User: What is the target, and where is the site?

Reply: It is a KOW domain-containing protein, possibly just one domain of it, from an unclassified Autographiviridae phage. The site combines loops with short stretches of strand, and the binder is an antibody Fv.

User: Here is the target: MATLKPLVKFKQGDIVTLKAAKGPFDAGTQGSVVDIAFDGTVLSYTVRVPDDVYGNADIRDTKEADIELVPGQAARN

And the starting binder: VH: EVKLLESGPGLVQPSQTLSLTCTVSGFSLTSYRVSWVRQPPGKGLEWIAAITSLGEKYYNSALKSRLSINRDTSKSQVFLKMNSLQTEDTAIYFCTRGTTATPFLYWGPGTMVTVSS VL: DIQMTQSPPSLSASLGDKVTITCQASQDIENWVAWYQQKPGKAPRQLIRYDNQLLLGTPSRFSGSGSGRDFSFSISNVASEDIASYYCLQESSGNTFGAGTKLEIK

Computed backbone of the complex, before any changes:
């Protein structure tokens, strides 16, 4: 596996919470990491939040500093 | 079925305090943000305030000094107070609930508030 | 406070036209813009979120674009059911609606 990607704090499937409001999403919003992207400079996450009408809402372009693991959810590794 | 219903005084005098109640059904206030939006007759929409599922409060900064939003989750009610009313506060006042995808999805029918001597 | 300057205040279009409405934010708001439609006597309906994402149920003739401070909303192939007022909304810090654009069909 050729990896030029940085070590990541979160992985796909992790349940995370927003530390502070991000655009229209309130602080404390919980979701799952569904994508991790690195463009050569910036590491970003997509956090998928349940939505009772549209199924899901994705919080794109999330940084490691924006989120934390939900208590009781262990990161694998 | 998600429903929201506003109630208020109808006619109030300048300098008085507006008290509005939004009664909700079909969802828990501890699970969803509820917001107040107003619309003067023939004019545009203006967001006023919101209270989040966690009870955090947000206000339109131009109105903030006159506003208070509160809730009683056991009665499924959200309250808005606005002090020092003026004639330009005349509007239809809506309460609305969003989803995580859209901030203003379910709307009450609105309640007209007229500020006049 | 973030202000949203929406133009034009009104538009008159023929069926089948393409129309464009613009909003300019008083500061950089990334892509935190929504577009709402309000038909007379009805509650507003959100059509677009995050600048350019159509909500489920929004016809594909509606579109949005822009970033930073300058945003556009377009209706291609204007139909009679599109008679409404349209509002941009910033969601970056609090919420601010633009002043609205009334669309009429001539």
């Amino acid at each position: 596996m050729a990896t030029l990607k940085p070590l990541v704090k979160f992985k796909q499937g992790d349940i995370v919470t927003l530390k502070a409001a991000k655009g229209p999403f309130d602080a404390g919003t919980q979701g799952s990491v569904v994508d991790i992207a690195f463009d050569g400079t910036v590491l970003s996450y997509t956090v998928r939040v349940p939505d009772d009408v549209y199924g899901n809402a994705d919080i794109r372009d999330t940084k490691e500093a924006d989120i934390e693991l939900v208590p009781g959810q262990a990161a694998r590794n | 079925e998600v429903k929201l219903l506003e109630s208020g005084p109808g006619l109030v005098q300048p300098s008085q305090t507006l008290s509005l109640t939004c009664t909700v059904s079909g969802f828990s206030l501890t699970s969803y943000r509820v917001s107040w939006v107003r619309q003067p007759p023939g004019k545009g929409l203006e967001w006023i305030a919101a209270i989040t599922s966690l009870g955090e409060k947000y206000y339109n900064s131009a109105l903030k000094s006159r506003l208070s939003i509160n809730r009683d989750t056991s009665k499924s009610q959200v309250f808005l107070k606005m002090n020092s009313l003026q004639t330009e506060d005349t509007a239809i006042y809506f309460c609305t609930r969003g989803t995580t995808a859209t901030p203003f999805l379910y709307w009450g029918p609105g309640t007209m508030v007229t500020v006049s001597s | 406070d973030i202000q949203m300057t929406q133009s034009p205040p009104s538009l008159s279009a023929s069926l089948g036209d393409k129309v464009t409405i613009t909003c300019q934010a008083s500061q950089d708001i990334e892509n935190w813009v929504a577009w709402y439609q309000q038909k007379p006597g009805k509650a507003p309906r959100q059509l677009i979120r995050y600048d350019n994402q159509l909500l489920l149920g929004t016809p594909s003739r509606f579109s949005g674009s822009g970033s930073g401070r300058d945003f556009s909303f377009s209706i291609s192939n204007v139909a009679s059911e599109d008679i409404a007022s349209y509002y941009c909304l910033q969601e970056s810090s609090g919420n601010t609606f633009g002043a609205g654009t009334k669309l009429e069909i001539k």

How do they meet?

Reply: The site spans target K22 to T29 and V49 to D58. Binder residues carry H: or L: for heavy or light chain, target residues have no prefix, and numbering is sequential along each chain. The heavy chain faces D26, D51, D52 and V53, while the light chain covers G23, P24, F25 and Y54. All structures and binding changes here are computed, not observed. Each trial edits the incumbent, the best design so far.

User: True or false: relative to the incumbent, H:R33F, H:T100N and H:A101F would favor binding.

Reply: False; they are predicted to disfavor it strongly. No reliable pose emerges, so the new contacts are unknown. Originally H:R33 forms a salt bridge with D26, while H:T100 and H:A101 in CDR-H3 hydrogen-bond to D51. Lost charge or added bulk could be responsible.

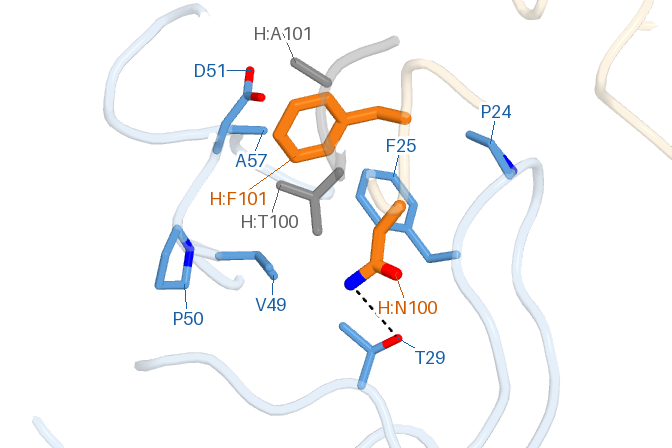
H:T100N and H:A101F near F25, V49 and D51, with old side chains gray, new ones orange and target residues blue. These views use one predicted model apiece and draw its polar contacts as dashes; only those that persist from model to model count as bonds in the text.

User: Rate H:Y32R, H:R33S and H:T52Q as a modification.

Reply: Harmful, by prediction. In CDR-H1, H:R32 trades a hydrogen bond to D52 for a salt bridge, but H:S33 only grazes D26. H:Q52 adds a hydrogen bond to D26, which may be poor compensation for the missing charge. H:T100 also loses bonds to P50 and D51.

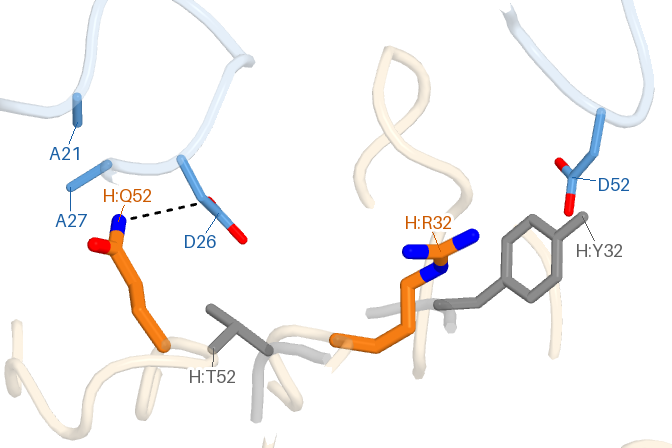
H:T52Q and H:Y32R with D26, A27 and D52.

User: H:Y106H with L:S92D: keep or toss?

Reply: Toss; predicted binding worsens. H:Y106 in CDR-H3 rests against V53, whereas the smaller histidine finds no stable contact, and the H:R97 salt bridge to D52 disappears. Position L:92 merely brushes G23 either way, though aspartate brings negative charge toward an acidic site.

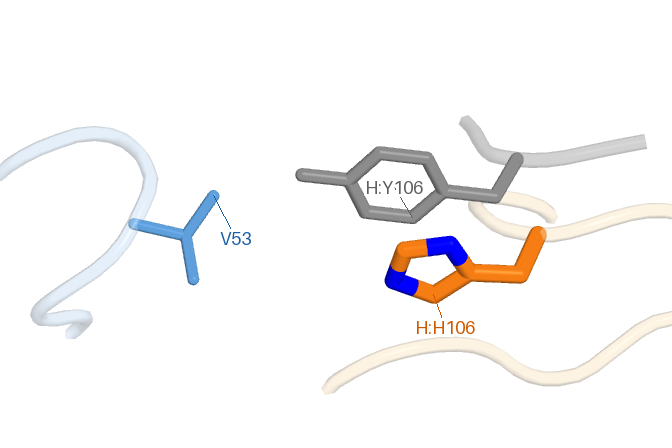
H:Y106H beside V53.

User: Does the variant with H:Y32L and H:T52S hold the target as well?

Reply: No, it is predicted to hold less well. Leucine cannot replace the tyrosine's hydrogen bond and loses touch with D52. In CDR-H2, serine lacks threonine's methyl group and scarcely reaches D26. H:T100 also gives up its hydrogen bonds to P50 and D51.

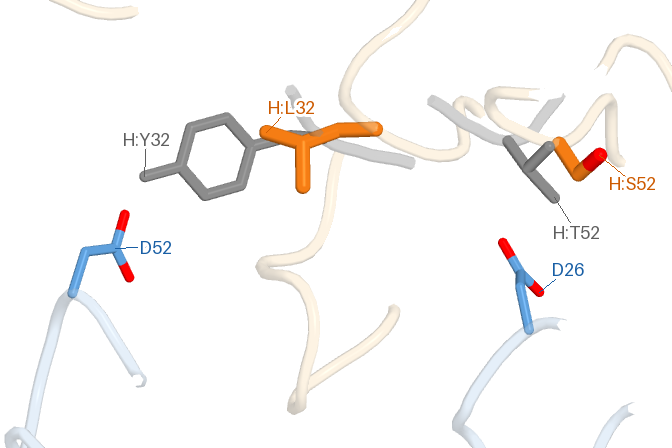
H:T52S and H:Y32L with D26 and D52.

User: Say whether H:T100K, H:A101V and H:Y106K raise binding.

Reply: They don't; predicted binding falls. H:K100 abandons threonine's bonds to P50 and D51, H:V101 gains packing but loses the backbone bond to D51, and H:K106 leaves V53. Contacts with D52 go too. Extra positive charge apparently cannot replace well-placed hydrogen bonds.

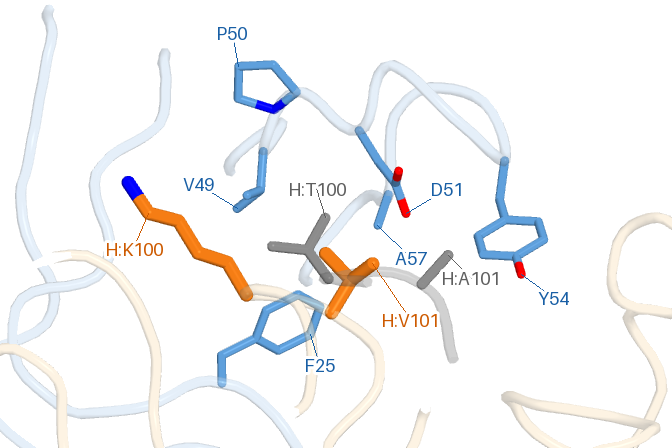
H:T100K and H:A101V among F25, V49, P50 and D51.

User: Verdict on H:Y32H, H:T102S and L:Q53K?

Reply: Beneficial in the prediction, making this the incumbent. Histidine keeps tyrosine's hydrogen bond and packing with D52. H:S102 hydrogen-bonds to Y54, which threonine hardly reached. L:K53, like the glutamine, has no lasting contact. Elsewhere, H:T100 loses one bond to D51, but it and H:A101 now meet F25, and L:Y50 bonds to the D58 backbone. No single edit can take the credit.

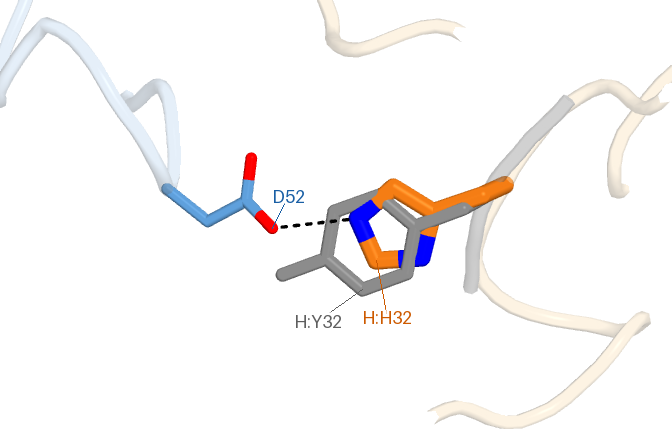
H:Y32H next to D52.

User: True or false: H:T99L with L:L55I would favor binding.

Reply: False; predicted binding is far weaker. H:T99 in CDR-H3 hydrogen-bonds to D51 and D52, while leucine lies against V53 and Y54 instead. Neighboring H:T100 and H:A101 lose their backbone bonds to D51. Position L:55 keeps its Y54 contact, so the missing hydroxyl is the likelier cause.

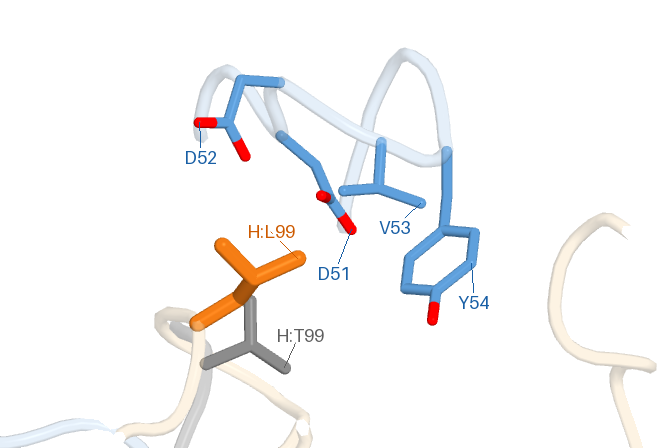
H:T99L among D51, D52, V53 and Y54.

User: Rate H:R33F with H:R97Y.

Reply: Very harmful, the prediction says, with no dependable pose. These arginines form salt bridges with D26 and D52 respectively. Neutral aromatic rings cannot pair with carboxylates that way, which plausibly removes two anchors at once.

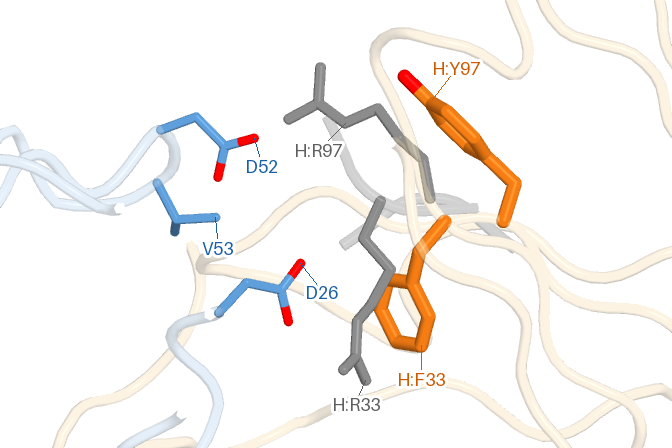
H:R97Y and H:R33F with D26, D52 and V53.

User: H:R97N with H:A101D: keep or toss?

Reply: Toss; predicted binding drops sharply, and the pose is uncertain. Asparagine cannot preserve the salt bridge to D52. H:A101 sits against F25 and Y54 with its backbone bonded to D51, so an aspartate there may be repelled.

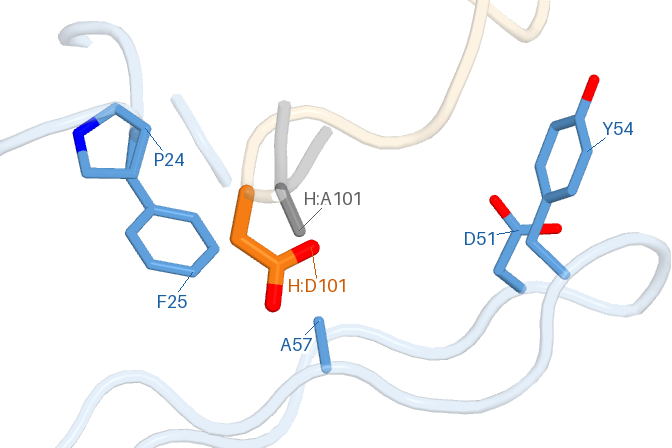
H:A101D near F25, D51 and Y54.

User: Does the variant with H:H32Y and H:R33K hold on as well?

Reply: Yes, about as well by prediction, and the incumbent stays. Tyrosine keeps the D52 contacts and lysine keeps the D26 salt bridge, although contacts with P50 and V53 slip elsewhere. This suggests that positive charge at H:33 matters more than arginine's particular shape.

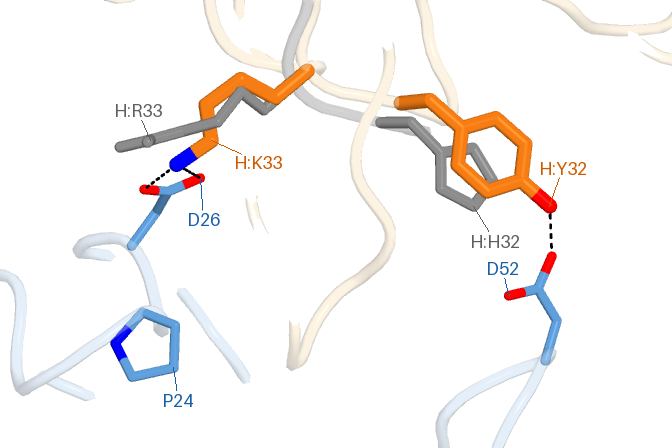
H:R33K and H:H32Y with D26 and D52.

User: Say whether L:R49K and L:E91N raise binding.

Reply: They don't; they lower predicted binding greatly. Framework L:R49 lies against Y54, which lysine only skims, perhaps because it lacks arginine's flat guanidinium group. Position L:91 in CDR-L3 still meets P24, though L:Y50 no longer does. These modest changes don't fully explain so large a drop.

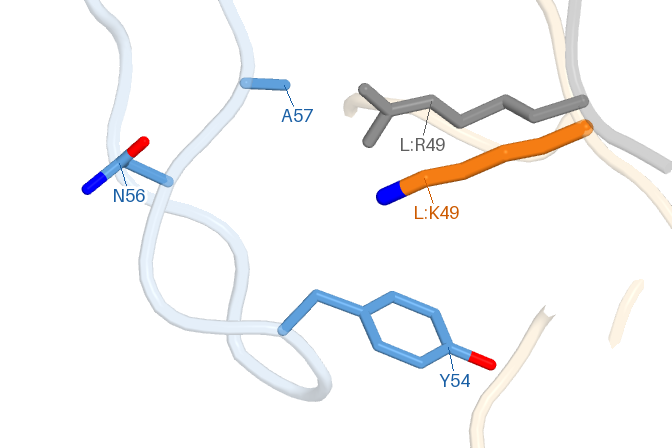
L:R49K with Y54, N56 and A57.

User: Verdict on L:W32Y with L:L55K?

Reply: Beneficial as modelled, and both enter the incumbent. In CDR-L1, tyrosine still covers G23 and P24 but gives up tryptophan's contact with F25. In CDR-L2, lysine reaches V53 as well as Y54, and its charge may suit the acidic surroundings. Y54 also gains a hydrogen bond from L:Q46 and packing from L:K53.

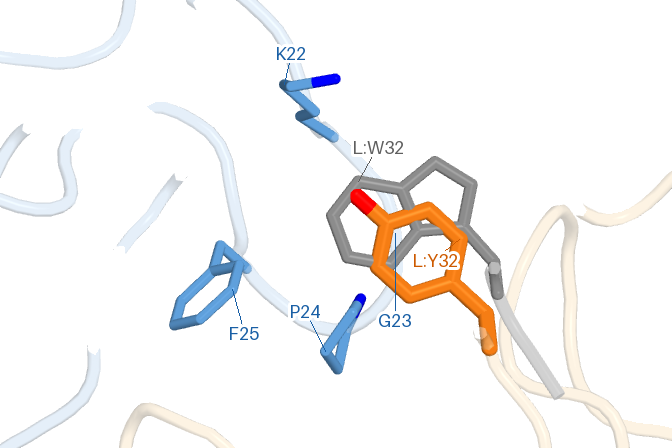
L:W32Y against G23, P24 and F25.

User: True or false: H:R33M with L:E30D would favor binding.

Reply: False; they are expected to disfavor it. Methionine touches D26 and bonds to it through the backbone, but the salt bridge is gone. L:E30 only grazes K22, whereas L:D30 pairs with R60. That pairing and new bonds from H:S53 to D26 apparently fail to compensate.

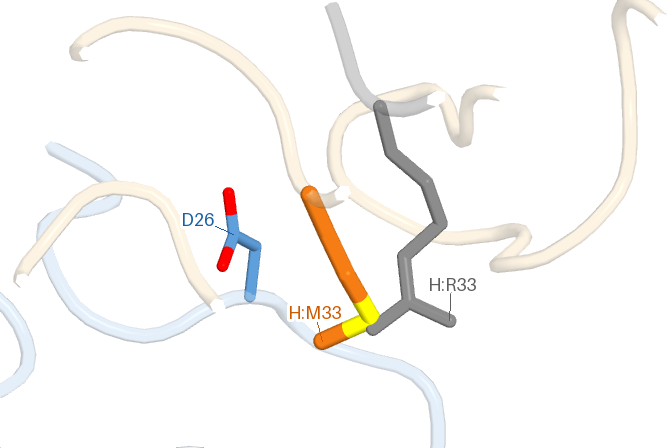
H:R33M beside D26.

User: Rate L:E30V with L:Y32S.

Reply: Strongly harmful in the prediction, and no trustworthy pose remains. L:E30 has little contact to lose, whereas L:Y32 covers G23 and P24. Glycine and proline offer a surface suited to an aromatic ring, so shrinking that ring to serine is the likelier problem.

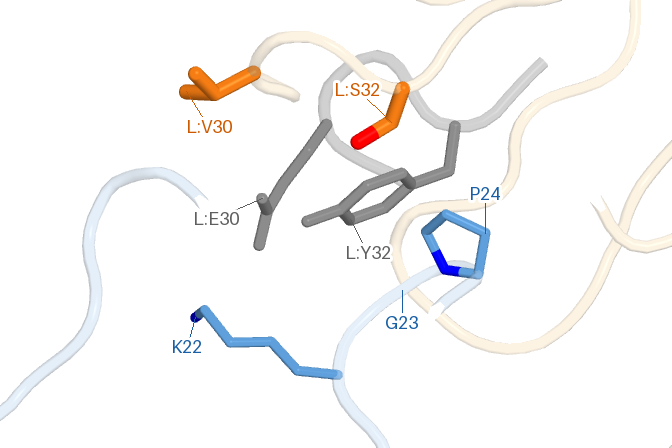
L:Y32S and L:E30V with K22, G23 and P24.

User: H:R33K with H:T99L: keep or toss?

Reply: Toss; predicted binding is much worse. Lysine again keeps the D26 salt bridge. Leucine leans on D52 in place of threonine's D51 bond and V53 packing, and H:R97 loses its bridge to D52. Since lysine seemed tolerated earlier, suspicion falls on leucine among the carboxylates.

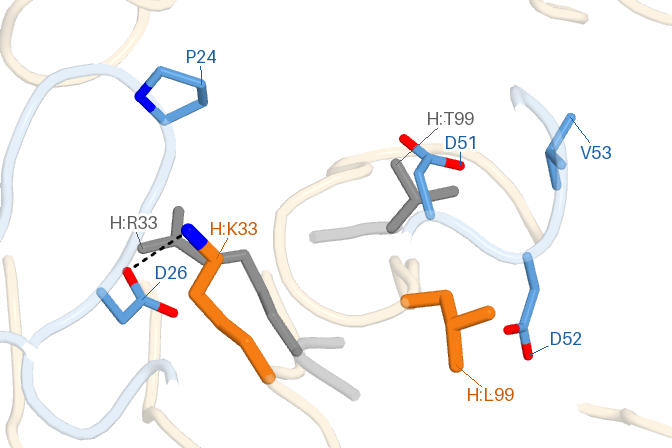
H:T99L and H:R33K with D26, D51 and D52.

User: Does the variant with H:R33K and L:Y32P hold on as well?

Reply: No, its predicted hold is weaker. The D26 salt bridge survives and L:E30 gains one with K22, but proline loses tyrosine's contact with G23 and P24. That again points to a need for an aromatic side chain at L:32.

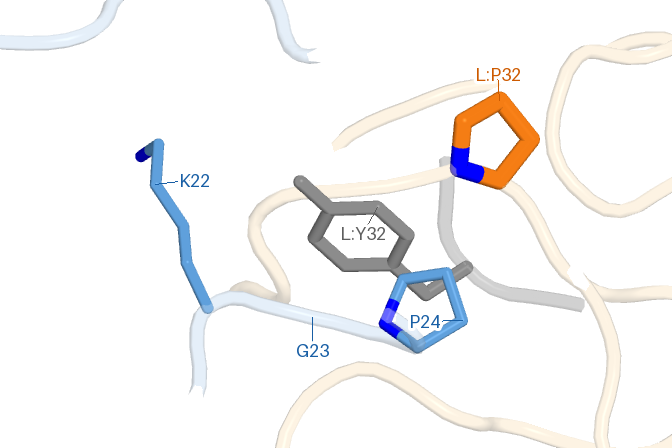
L:Y32P near K22, G23 and P24.

User: Say whether H:T99K and L:E91T raise binding.

Reply: They don't; predicted binding falls steeply. Despite the nearby aspartates, lysine finds no stable partner in place of threonine's contacts with D51 and V53. The H:R97 bridge to D52 and H:A101 bond to D51 vanish. Position L:91 still meets P24, but both trials replacing its glutamate fare badly, so it may contribute.

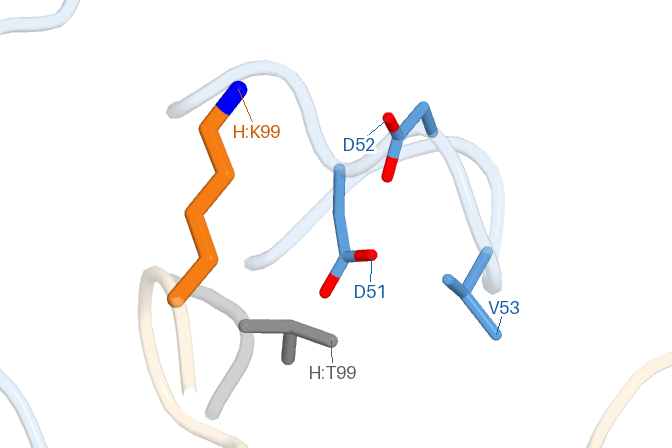
H:T99K with D51, D52 and V53.

User: Verdict on H:A101S with L:N52Y?

Reply: Beneficial by prediction, and this becomes the incumbent. Serine retains alanine's F25 packing and backbone bond to D51, and adds a side-chain hydrogen bond to D51. H:T100 leaves F25 and H:L105 leaves V53. Neither residue at L:52 makes steady contact, so the small hydroxyl is the likelier explanation, though it isn't tested alone.

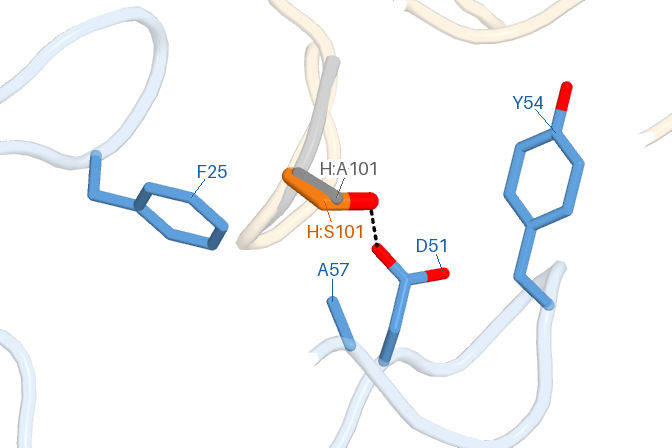
H:A101S with F25, D51 and Y54.

User: Which design is best overall?

Reply: That incumbent, which has a confidently modelled interface and is predicted to bind far better than the start. It carries H:Y32H, H:A101S, H:T102S, L:W32Y, L:N52Y, L:Q53K and L:L55K.

Its sequence is: VH: EVKLLESGPGLVQPSQTLSLTCTVSGFSLTSHRVSWVRQPPGKGLEWIAAITSLGEKYYNSALKSRLSINRDTSKSQVFLKMNSLQTEDTAIYFCTRGTTSSPFLYWGPGTMVTVSS VL: DIQMTQSPPSLSASLGDKVTITCQASQDIENYVAWYQQKPGKAPRQLIRYDYKLKLGTPSRFSGSGSGRDFSFSISNVASEDIASYYCLQESSGNTFGAGTKLEIK

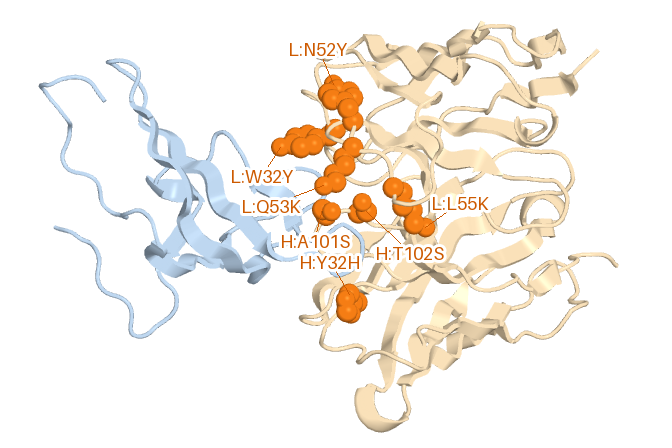
The final complex, with the target pale blue, the binder pale orange and side chains that differ from the start as orange spheres.

User: So what does this target want from a binder?

Reply: The predictions favor a well-placed partner for each of its three contacted aspartates. D26 takes a positive side chain at H:33, arginine or apparently lysine. D52 takes arginine at H:97 and a hydrogen-bonding ring, histidine or tyrosine, at H:32. D51 takes small hydroxyl residues, H:T99, H:T100 and H:S101, with the latter two also bonding through their backbones.

Around that polar core, they favor aromatic packing: tyrosine or tryptophan at L:32 over G23 and P24, L:Y50 against P24 and F25, and H:Y106 against V53. Y54 is surrounded by L:Q46, L:R49, L:K53 and L:K55.

They disfavor removing either salt bridge, putting larger or charged side chains at H:99 to H:101, losing the ring at L:32, and replacing H:Y106, L:R49 or L:E91. Because every trial combines edits, these preferences are inferences, best supported where several variants agree.